The target is the TrmE-type G domain of the tRNA modification GTPase MnmE from Geobacter sulfurreducens.

Target sequence: GVAVLIAGKPNVGKSSLLNTLLQEKRAIVTSVPGTTRDIIEEVVNIRGLPLRMIDTAGIRDTEDIVEKEGVRLTLEKIPEADLVLLVIDGSRPLDEDDRMILSALAGKRLILVENKCDLPRAVQIPDELVLMPRVTVSTSRGDGIDELKESIFQTFI

Starting binder sequence: QRKLTTKELSELYGREKKTLVAIYREAKRRLGGEEVARIKRELKAIAMAARRRFIVLYRAAKRREAQ

Predicted starting complex, target first:
């Protein structure tokens, strides 16, 4: 399958996005012949396209991570991904942590996910991202999720 | 011997993206809003084509390097 990483600094809504995407039908890969049973990957099916969501456990286990450490952990996972969903908080200006993650994605395919559209918009999209696919969502209300699924699907079709 | 690595492909793709952004920035400096919007649409199409070519080459390189 296609390896997909949800990236972004802490508290931009990565866990909410993952949970929203997992409401589709899914299969959990529980074993691979010749490997340990410790590897759990979740598969999201989008219009018949199976997506292997990498590092889903790390997304859910970030309660006490300071912002700098959370950024470092995100950067470590980028090389594994075929597509990165870069999540930003649309209600706040981008900061240095957002920019650090973005710079590591220069050679990667990405979709920019501007989350929290249920709040007043304050983000300014930098010129580096203006030419990239961008979807505005609210993971709390489910707004824009179908558009995101279409953007993911079109990346691979 | 002449097969590009994932690192080399990423660097080339990154340079291509920077070039397109530079063109967009120059258009914003020199042109009116309607013309800038049209150029932005054209640059987006070029960026998408580059992305598709990169996807193919990068996945092939990734498979070779995993061996």
């Amino acid at each position: 399958g296609v390896a997909v990483l949800i990236a972004g600094k802490p508290n931009v809504g990565k866990s909410s996005l993952l949970n929203t995407l997992l409401q589709e039908k899914r299969a959990i890969v529980t074993s691979v012949p010749g490997t340990t049973r410790d590897i759990i990957e979740e598969v999201v099916n989008i219009r018949g396209l199976p997506l292997r969501m990498i590092d889903t456990a790390g997304i859910r286990d970030t309660e006490d991570i300071v912002e700098k450490e959370g950024v470092r952990l995100t950067l470590e996972k980028i090389p594994e991904a075929d597509l990165v969903l870069l999540v930003i908080d649309g209600s706040r200006p981008l900061d240095e942590d957002d920019r650090m993650i973005l710079s590591a994605l220069a050679g990667k395919r990405l979709i920019l996910v501007e989350n929290k559209c249920d709040l007043p918009r304050a983000v300014q999209i930098p010129d580096e991202l203006v030419l990239m696919p961008r979807v505005t969502v609210s993971t709390s209300r489910g707004d824009g999720i179908d558009e995101l699924k279409e953007s993911i699907f079109q990346t691979f079709i | 011997q002449r097969k590009l690595t994932t690192k080399e492909l990423s660097e080339l793709y990154g340079r291509e993206k920077k070039t397109l952004v530079a063109i967009y920035r120059e258009a914003k400096r020199r042109l009116g809003g309607e013309e800038v919007a049209r150029i932005k649409r054209e640059l987006k199409a070029i960026a998408m084509a580059a992305r598709r070519r990169f996807i193919v080459l990068y996945r092939a390189a990734k498979r070779r390097e995993a061996q």

Nothing here is measured; every structure and outcome is a computed prediction.

## Design 1

Problem: Compared with the starting binder, the first incumbent, how does a design with Leu20 to Ser, Ala47 to Gly and Arg59 to Ile bind?

Solution: Much more weakly, by prediction, with no reliable pose. Ile cannot keep Arg59's salt bridge to target Asp82, and Ser and Gly may destabilize the helices, but the effects cannot be separated.

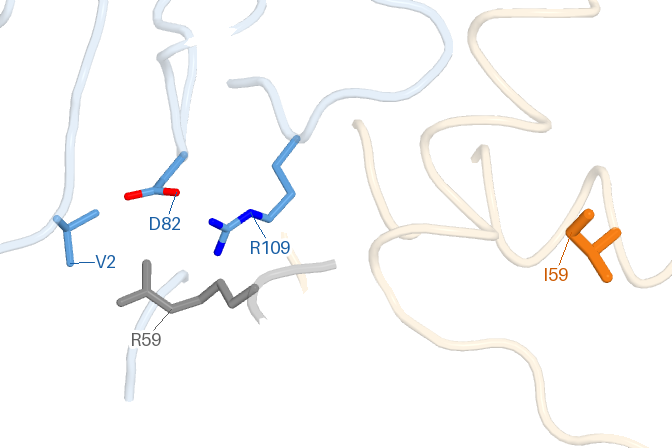
Arg59 to Ile on the earlier pose, old side chain gray and new orange, with target Val2, Asp82 and Arg109 in blue. The close-ups each come from a single predicted structure, whose polar contacts are dashed; the discussion ignores those that don't recur across predictions.

## Design 2

Problem: Does Gly14 to Pro make the binder less sticky?

Solution: Yes, far less in the model, which finds no dependable placement. Gly14 only grazes target Ala106, so the likely cause is proline disrupting the first helix.

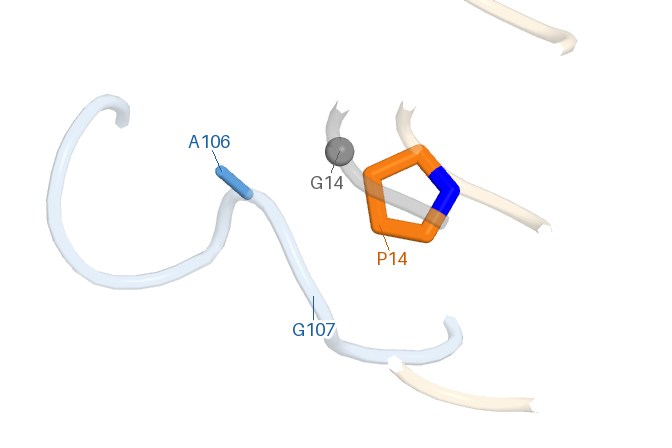
Gly14 to Pro, with target Ala106 and Gly107.

## Design 3

Problem: Briefly, what do Lys40 to Ile, Ala47 to Val and Lys62 to Asn do to binding?

Solution: They greatly impair predicted binding, leaving the pose uncertain. In the incumbent, Lys40 rests against target Val130, while Lys62 bonds to target Glu80's backbone and pairs with Asp82. Losing that charge pair may contribute.

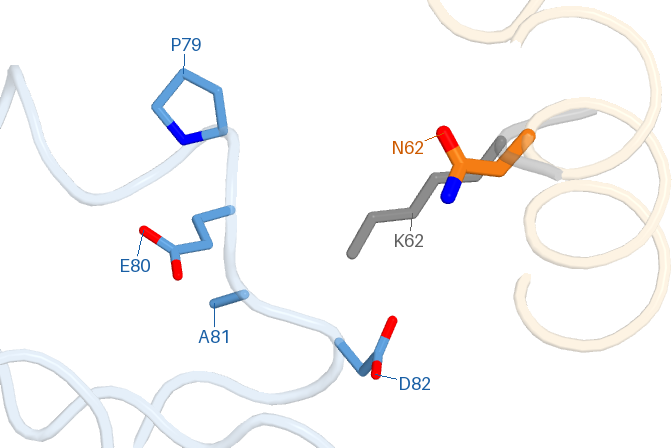
Lys62 to Asn on the earlier pose, with target Glu80 and Asp82.

## Design 4

Problem: Does Phe54 to Tyr strengthen or weaken the complex?

Solution: It greatly strengthens the modelled complex, and this design becomes the incumbent. Phe54 lies against target Arg109, whereas Tyr barely reaches it; elsewhere, binder Arg59 gains contact with target Val2. These small changes do not explain so large a gain.

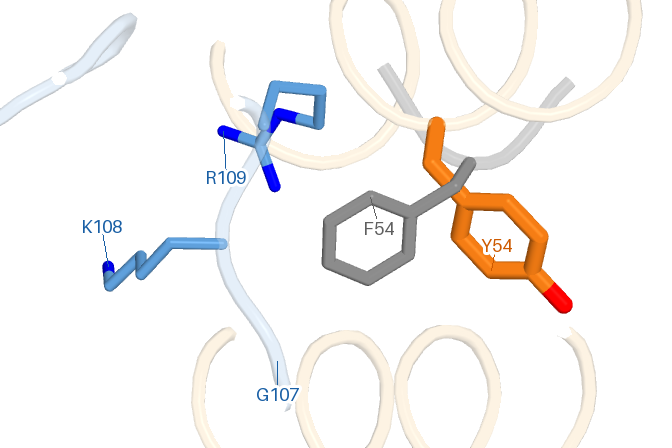
Phe54 to Tyr, with target Lys108 and Arg109.

## Design 5

Problem: How does the Leu12 to Ala design bind compared with the incumbent?

Solution: About equally in the prediction, so the incumbent stays. Neither side chain steadily touches the target. Binder Arg51 loses its hydrogen bond to target Leu110's backbone, apparently at little cost.

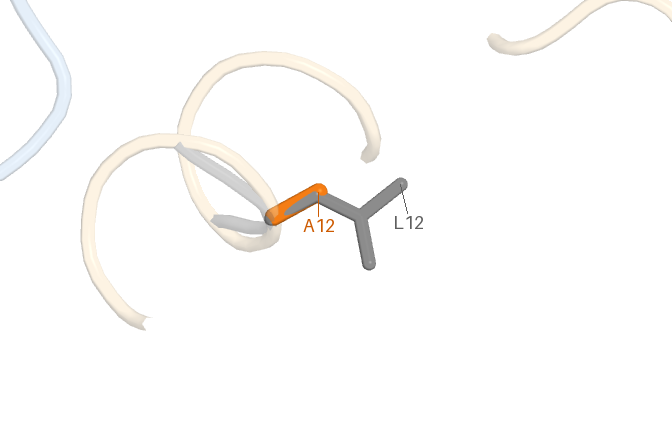
Leu12 to Ala, with no target residue close enough to draw.

## Design 6

Problem: With Lys44 to Val, Arg51 to Val and Lys62 to His, is the binder less sticky?

Solution: Yes, predicted binding falls sharply, and no convincing pose emerges. The original residues meet target Leu131, Pro133 and Asp82, respectively, among others. Disturbing the second helix's contacts while adding valines, which favor helices poorly, may be too much.

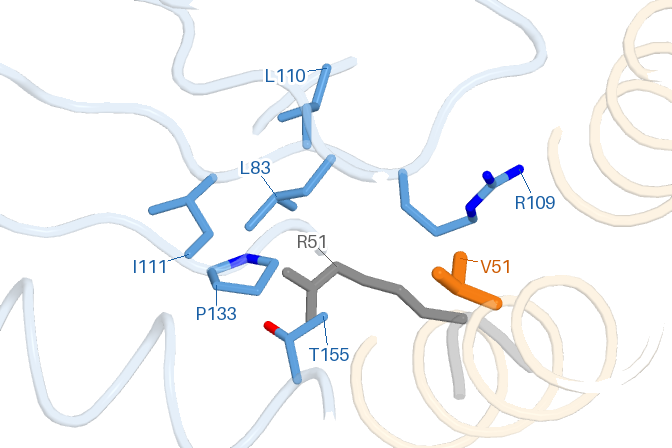
Arg51 to Val on the earlier pose, with target Leu110, Pro133 and Thr155.

## Design 7

Problem: Briefly, how do the binder edits Lys17 to Tyr, Ala47 to Asn and Arg52 to Lys affect binding?

Solution: They improve computed binding, and all three enter the incumbent. Tyr17 trades lysine's hydrogen bonds to the target backbone at Leu105, Ala106 and Lys108 for one at Glu128, and packs against target Lys108, Glu128, Leu131 and Met132.

Asn47, where alanine hardly reached, hydrogen-bonds to target Lys108 and the Leu131 backbone. Lys52 turns a glancing contact into a bond with target Ile157's backbone. No single edit can claim the gain.

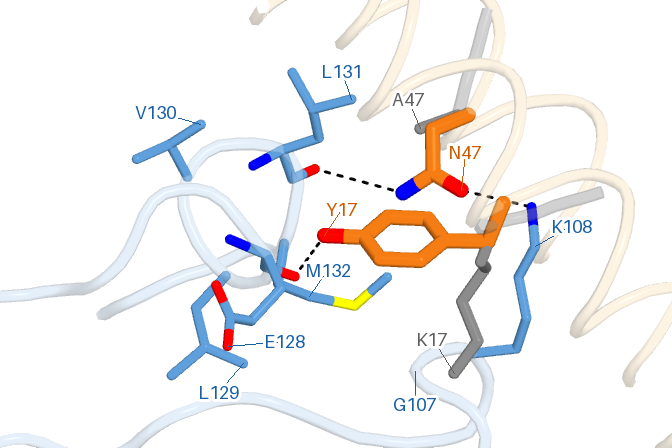
Lys17 to Tyr and Ala47 to Asn, with target Lys108, Glu128, Leu131 and Met132.

## Design 8

Problem: Does Tyr17 to Gln strengthen or weaken the complex?

Solution: Neither, by prediction, and Tyr17 stays. Gln gives up the ring's packing and the backbone bond, merely brushing target Gly107, Lys108 and Met132. Tyrosine's contacts therefore seem dispensable here.

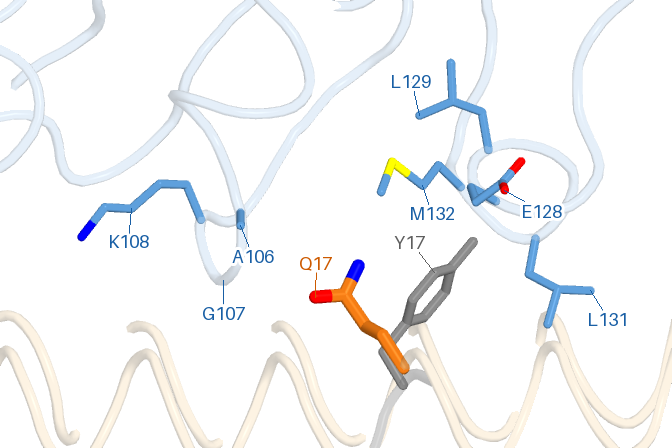
Tyr17 to Gln, with target Lys108, Glu128 and Met132.

## Design 9

Problem: How does binding compare with the incumbent's after Tyr17 to Pro, Arg51 to Gln and Tyr58 to Trp?

Solution: It is predicted to be far weaker, without a trustworthy pose. Proline may distort the first helix. Also at risk are Arg51's hydrogen bonds to target Lys108, Leu110 and Thr155, and Tyr58's to target Pro79 and Arg109.

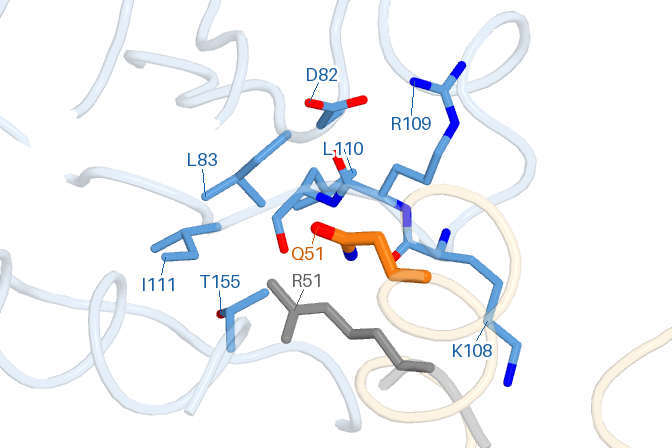
Arg51 to Gln on the earlier pose, with target Lys108, Leu110 and Thr155.

## Design 10

Problem: Does Tyr24 to Glu leave the binder less sticky?

Solution: Yes, far less as modelled, with no settled pose. Tyr24 lies against target Asp127 and Val130. Glu removes the ring and would put negative charge beside Asp127, so lost packing and repulsion are both plausible.

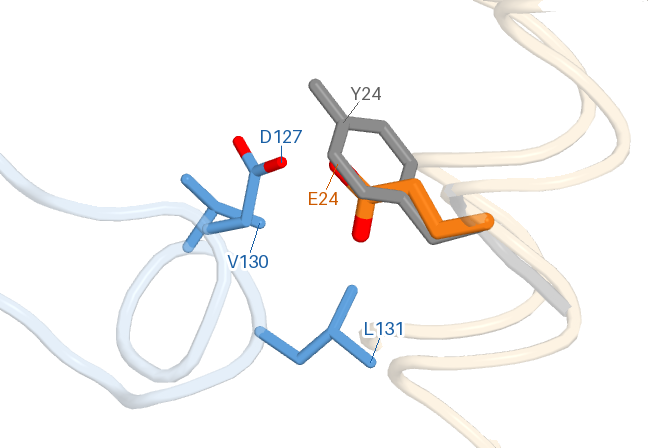
Tyr24 to Glu on the earlier pose, with target Asp127 and Val130.

## Design 11

Problem: In short, what do Tyr17 to Asn, Asn47 to Trp and Lys62 to Leu do to binding?

Solution: They severely impair predicted binding, and the pose is unresolved. Leu cannot keep Lys62's salt bridge to target Asp82, and Trp may crowd the target loop at Leu131. Position 17 tolerates Gln, making the similar Asn a weaker suspect.

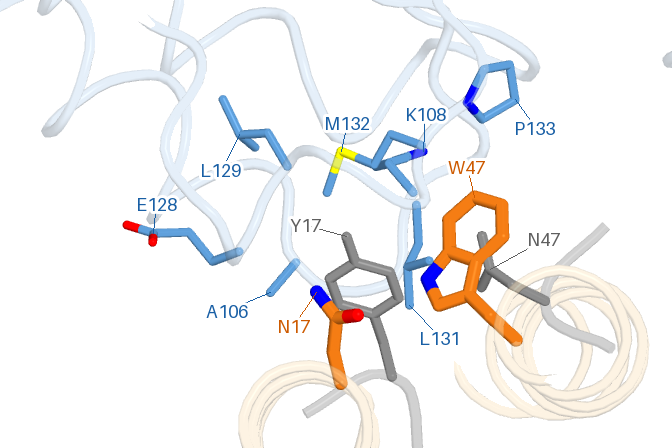
Tyr17 to Asn and Asn47 to Trp, with target Lys108, Glu128 and Leu131.

## Design 12

Problem: Do Tyr24 to Met, Lys44 to Val and Lys52 to Tyr strengthen or weaken the complex?

Solution: They greatly weaken the computed complex, and the binder shifts. Met24 makes no lasting contact, Val44 keeps target Leu131 and adds Pro133, and position 52 leaves target Ile157 for Arg109. Together with Design 10, this suggests that Tyr24's ring matters, though the other edits may contribute.

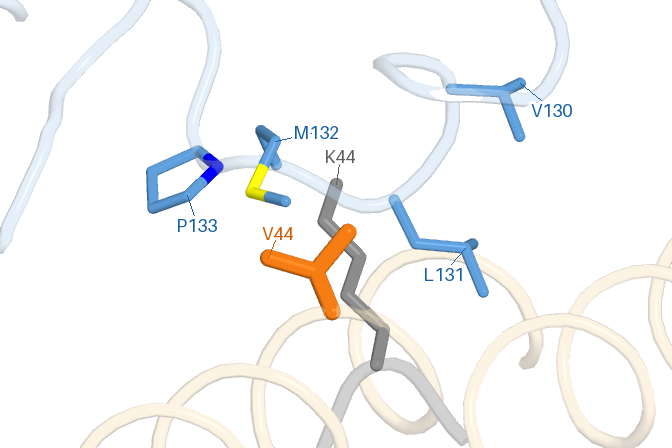
Lys44 to Val, with target Leu131 and Pro133.

## Design 13

Problem: Relative to the incumbent, how does a design with Leu43 to Phe, Arg51 to Glu and Tyr58 to Arg bind?

Solution: Far more weakly in the prediction, which offers no reliable placement. Glu cannot donate Arg51's hydrogen bonds to the target backbone, Arg58 may repel target Arg109, and Phe43 may fit target Leu131 poorly.

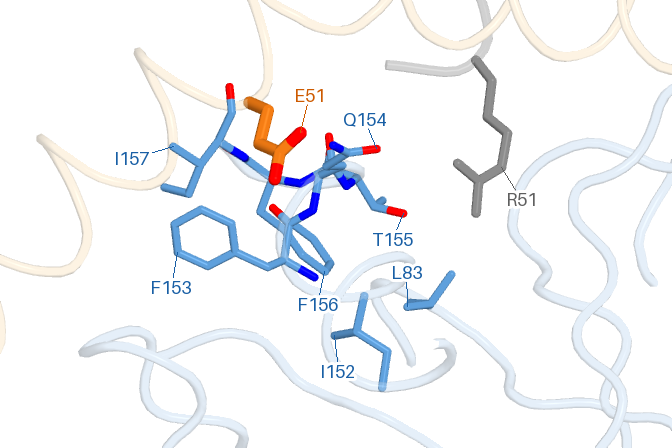
Arg51 to Glu on the earlier pose, with target Leu83 and Thr155.

## Design 14

Problem: Is the binder less sticky with Arg51 to Met?

Solution: No, it is predicted to be stickier and becomes the incumbent. Met exchanges arginine's hydrogen bonds for packing against target Arg109, Leu110 and Pro133, while binder Tyr17 gains a bond to target Leu131's backbone. A flexible nonpolar chain may fill this site without the cost of burying a charge. The earlier Val, Gln and Glu are shorter or more polar, though none was tested alone.

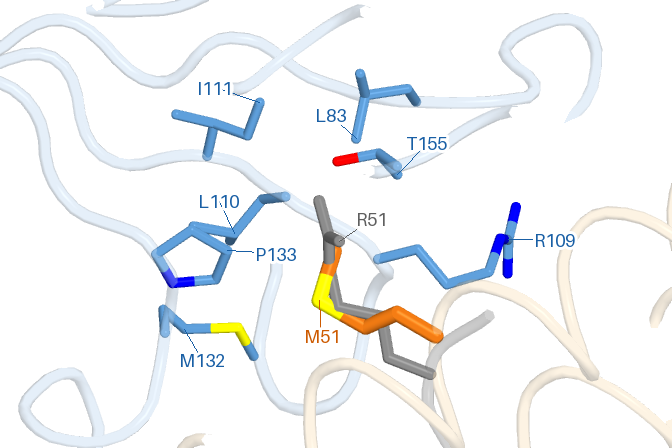
Arg51 to Met, with target Arg109, Leu110 and Pro133.

## Design 15

Problem: Briefly, how do Ser10 to Thr, Tyr13 to Val and Asn47 to Trp affect binding?

Solution: They impair modelled binding. Thr10 gains contact with target Lys108, but Val13 loses tyrosine's broad packing on target Gly107, Lys108, Arg109 and Met132. Trp47 meets target Gly107 instead of bonding to Leu131's backbone. Either loss could be responsible.

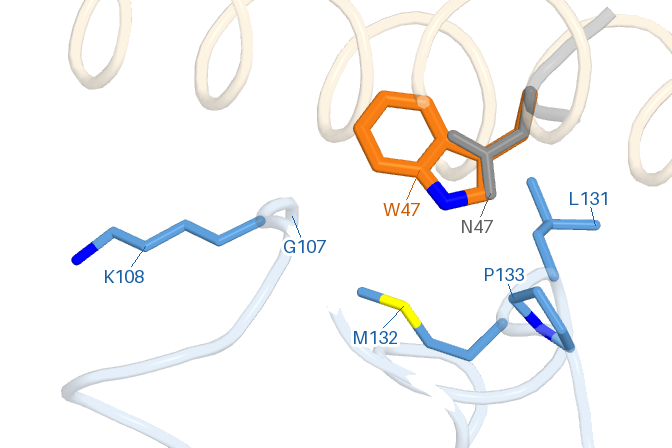
Asn47 to Trp, with target Gly107 and Leu131.

## Design 16

Problem: Does Ser10 to Asn strengthen or weaken the complex?

Solution: Neither appreciably, as computed, so Ser10 stays. Where serine skims the surface, Asn touches target Gly107 and hydrogen-bonds to Arg109. That bond may simply replace one with water.

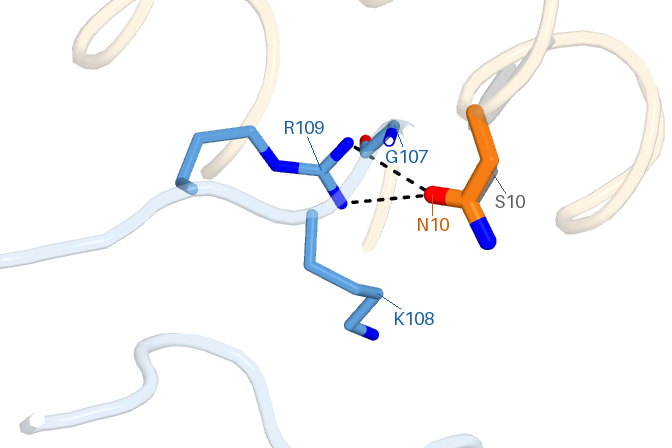
Ser10 to Asn, with target Gly107 and Arg109.

## Design 17

Problem: How does the Met48 to Leu design bind compared with the incumbent?

Solution: About as tightly, by prediction, so Met48 stays. Leu loses the packing on target Pro133 and only grazes Gln154 and Thr155, suggesting that this packing contributes little.

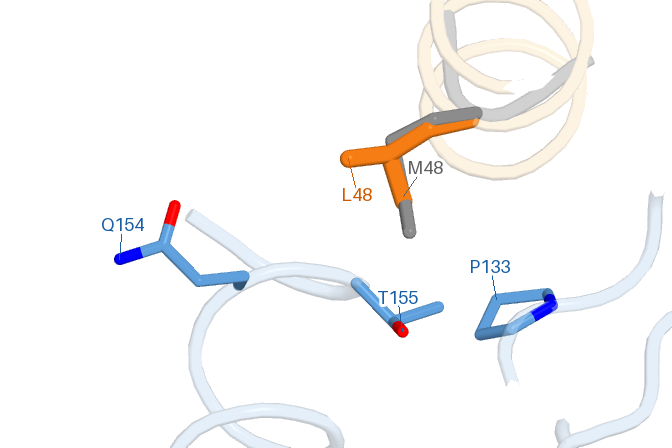
Met48 to Leu, with target Pro133, Gln154 and Thr155.

## What the predictions favor

The best is Design 14, predicted to bind far better than the start. It carries Lys17 to Tyr, Ala47 to Asn, Arg51 to Met, Arg52 to Lys and Phe54 to Tyr.

Final sequence: QRKLTTKELSELYGREYKTLVAIYREAKRRLGGEEVARIKRELKAINMAAMKRYIVLYRAAKRREAQ

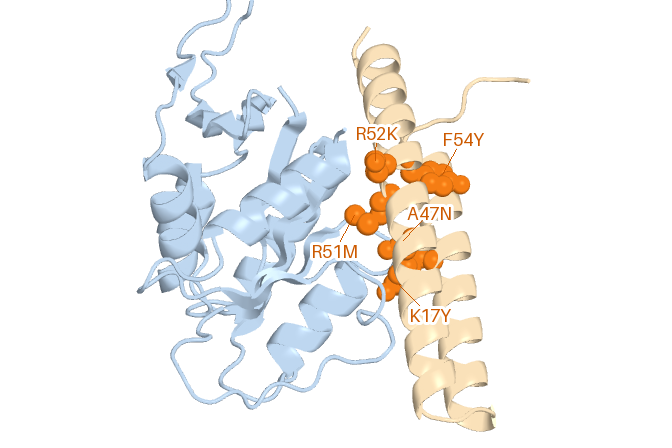
The final complex, target pale blue and binder pale orange, with side chains that differ from the start as orange spheres.

The predictions favor two helices that pack against the target's loops and meet its acidic residues with positive charges. Single edits best support Tyr24 against target Asp127 and Val130, nonpolar Met51 against target Leu110 and Pro133, and Tyr at binder position 54, whose benefit remains unexplained.

Contacts and combined edits suggest, less firmly, keeping aromatic Tyr13 and Tyr58 beside target Arg109, and small, polar Asn47 at target Leu131's backbone. Binder Arg59 and Lys62 pair with target Asp82, while the untested Arg25 and Lys28 pair with target Asp127.

Binder positions 10, 12, 17 and 48 tolerate some change. The predictions argue against proline within the first helix and acid at position 24, and more tentatively against bulk at 47 or losing the positive charge at 59 or 62.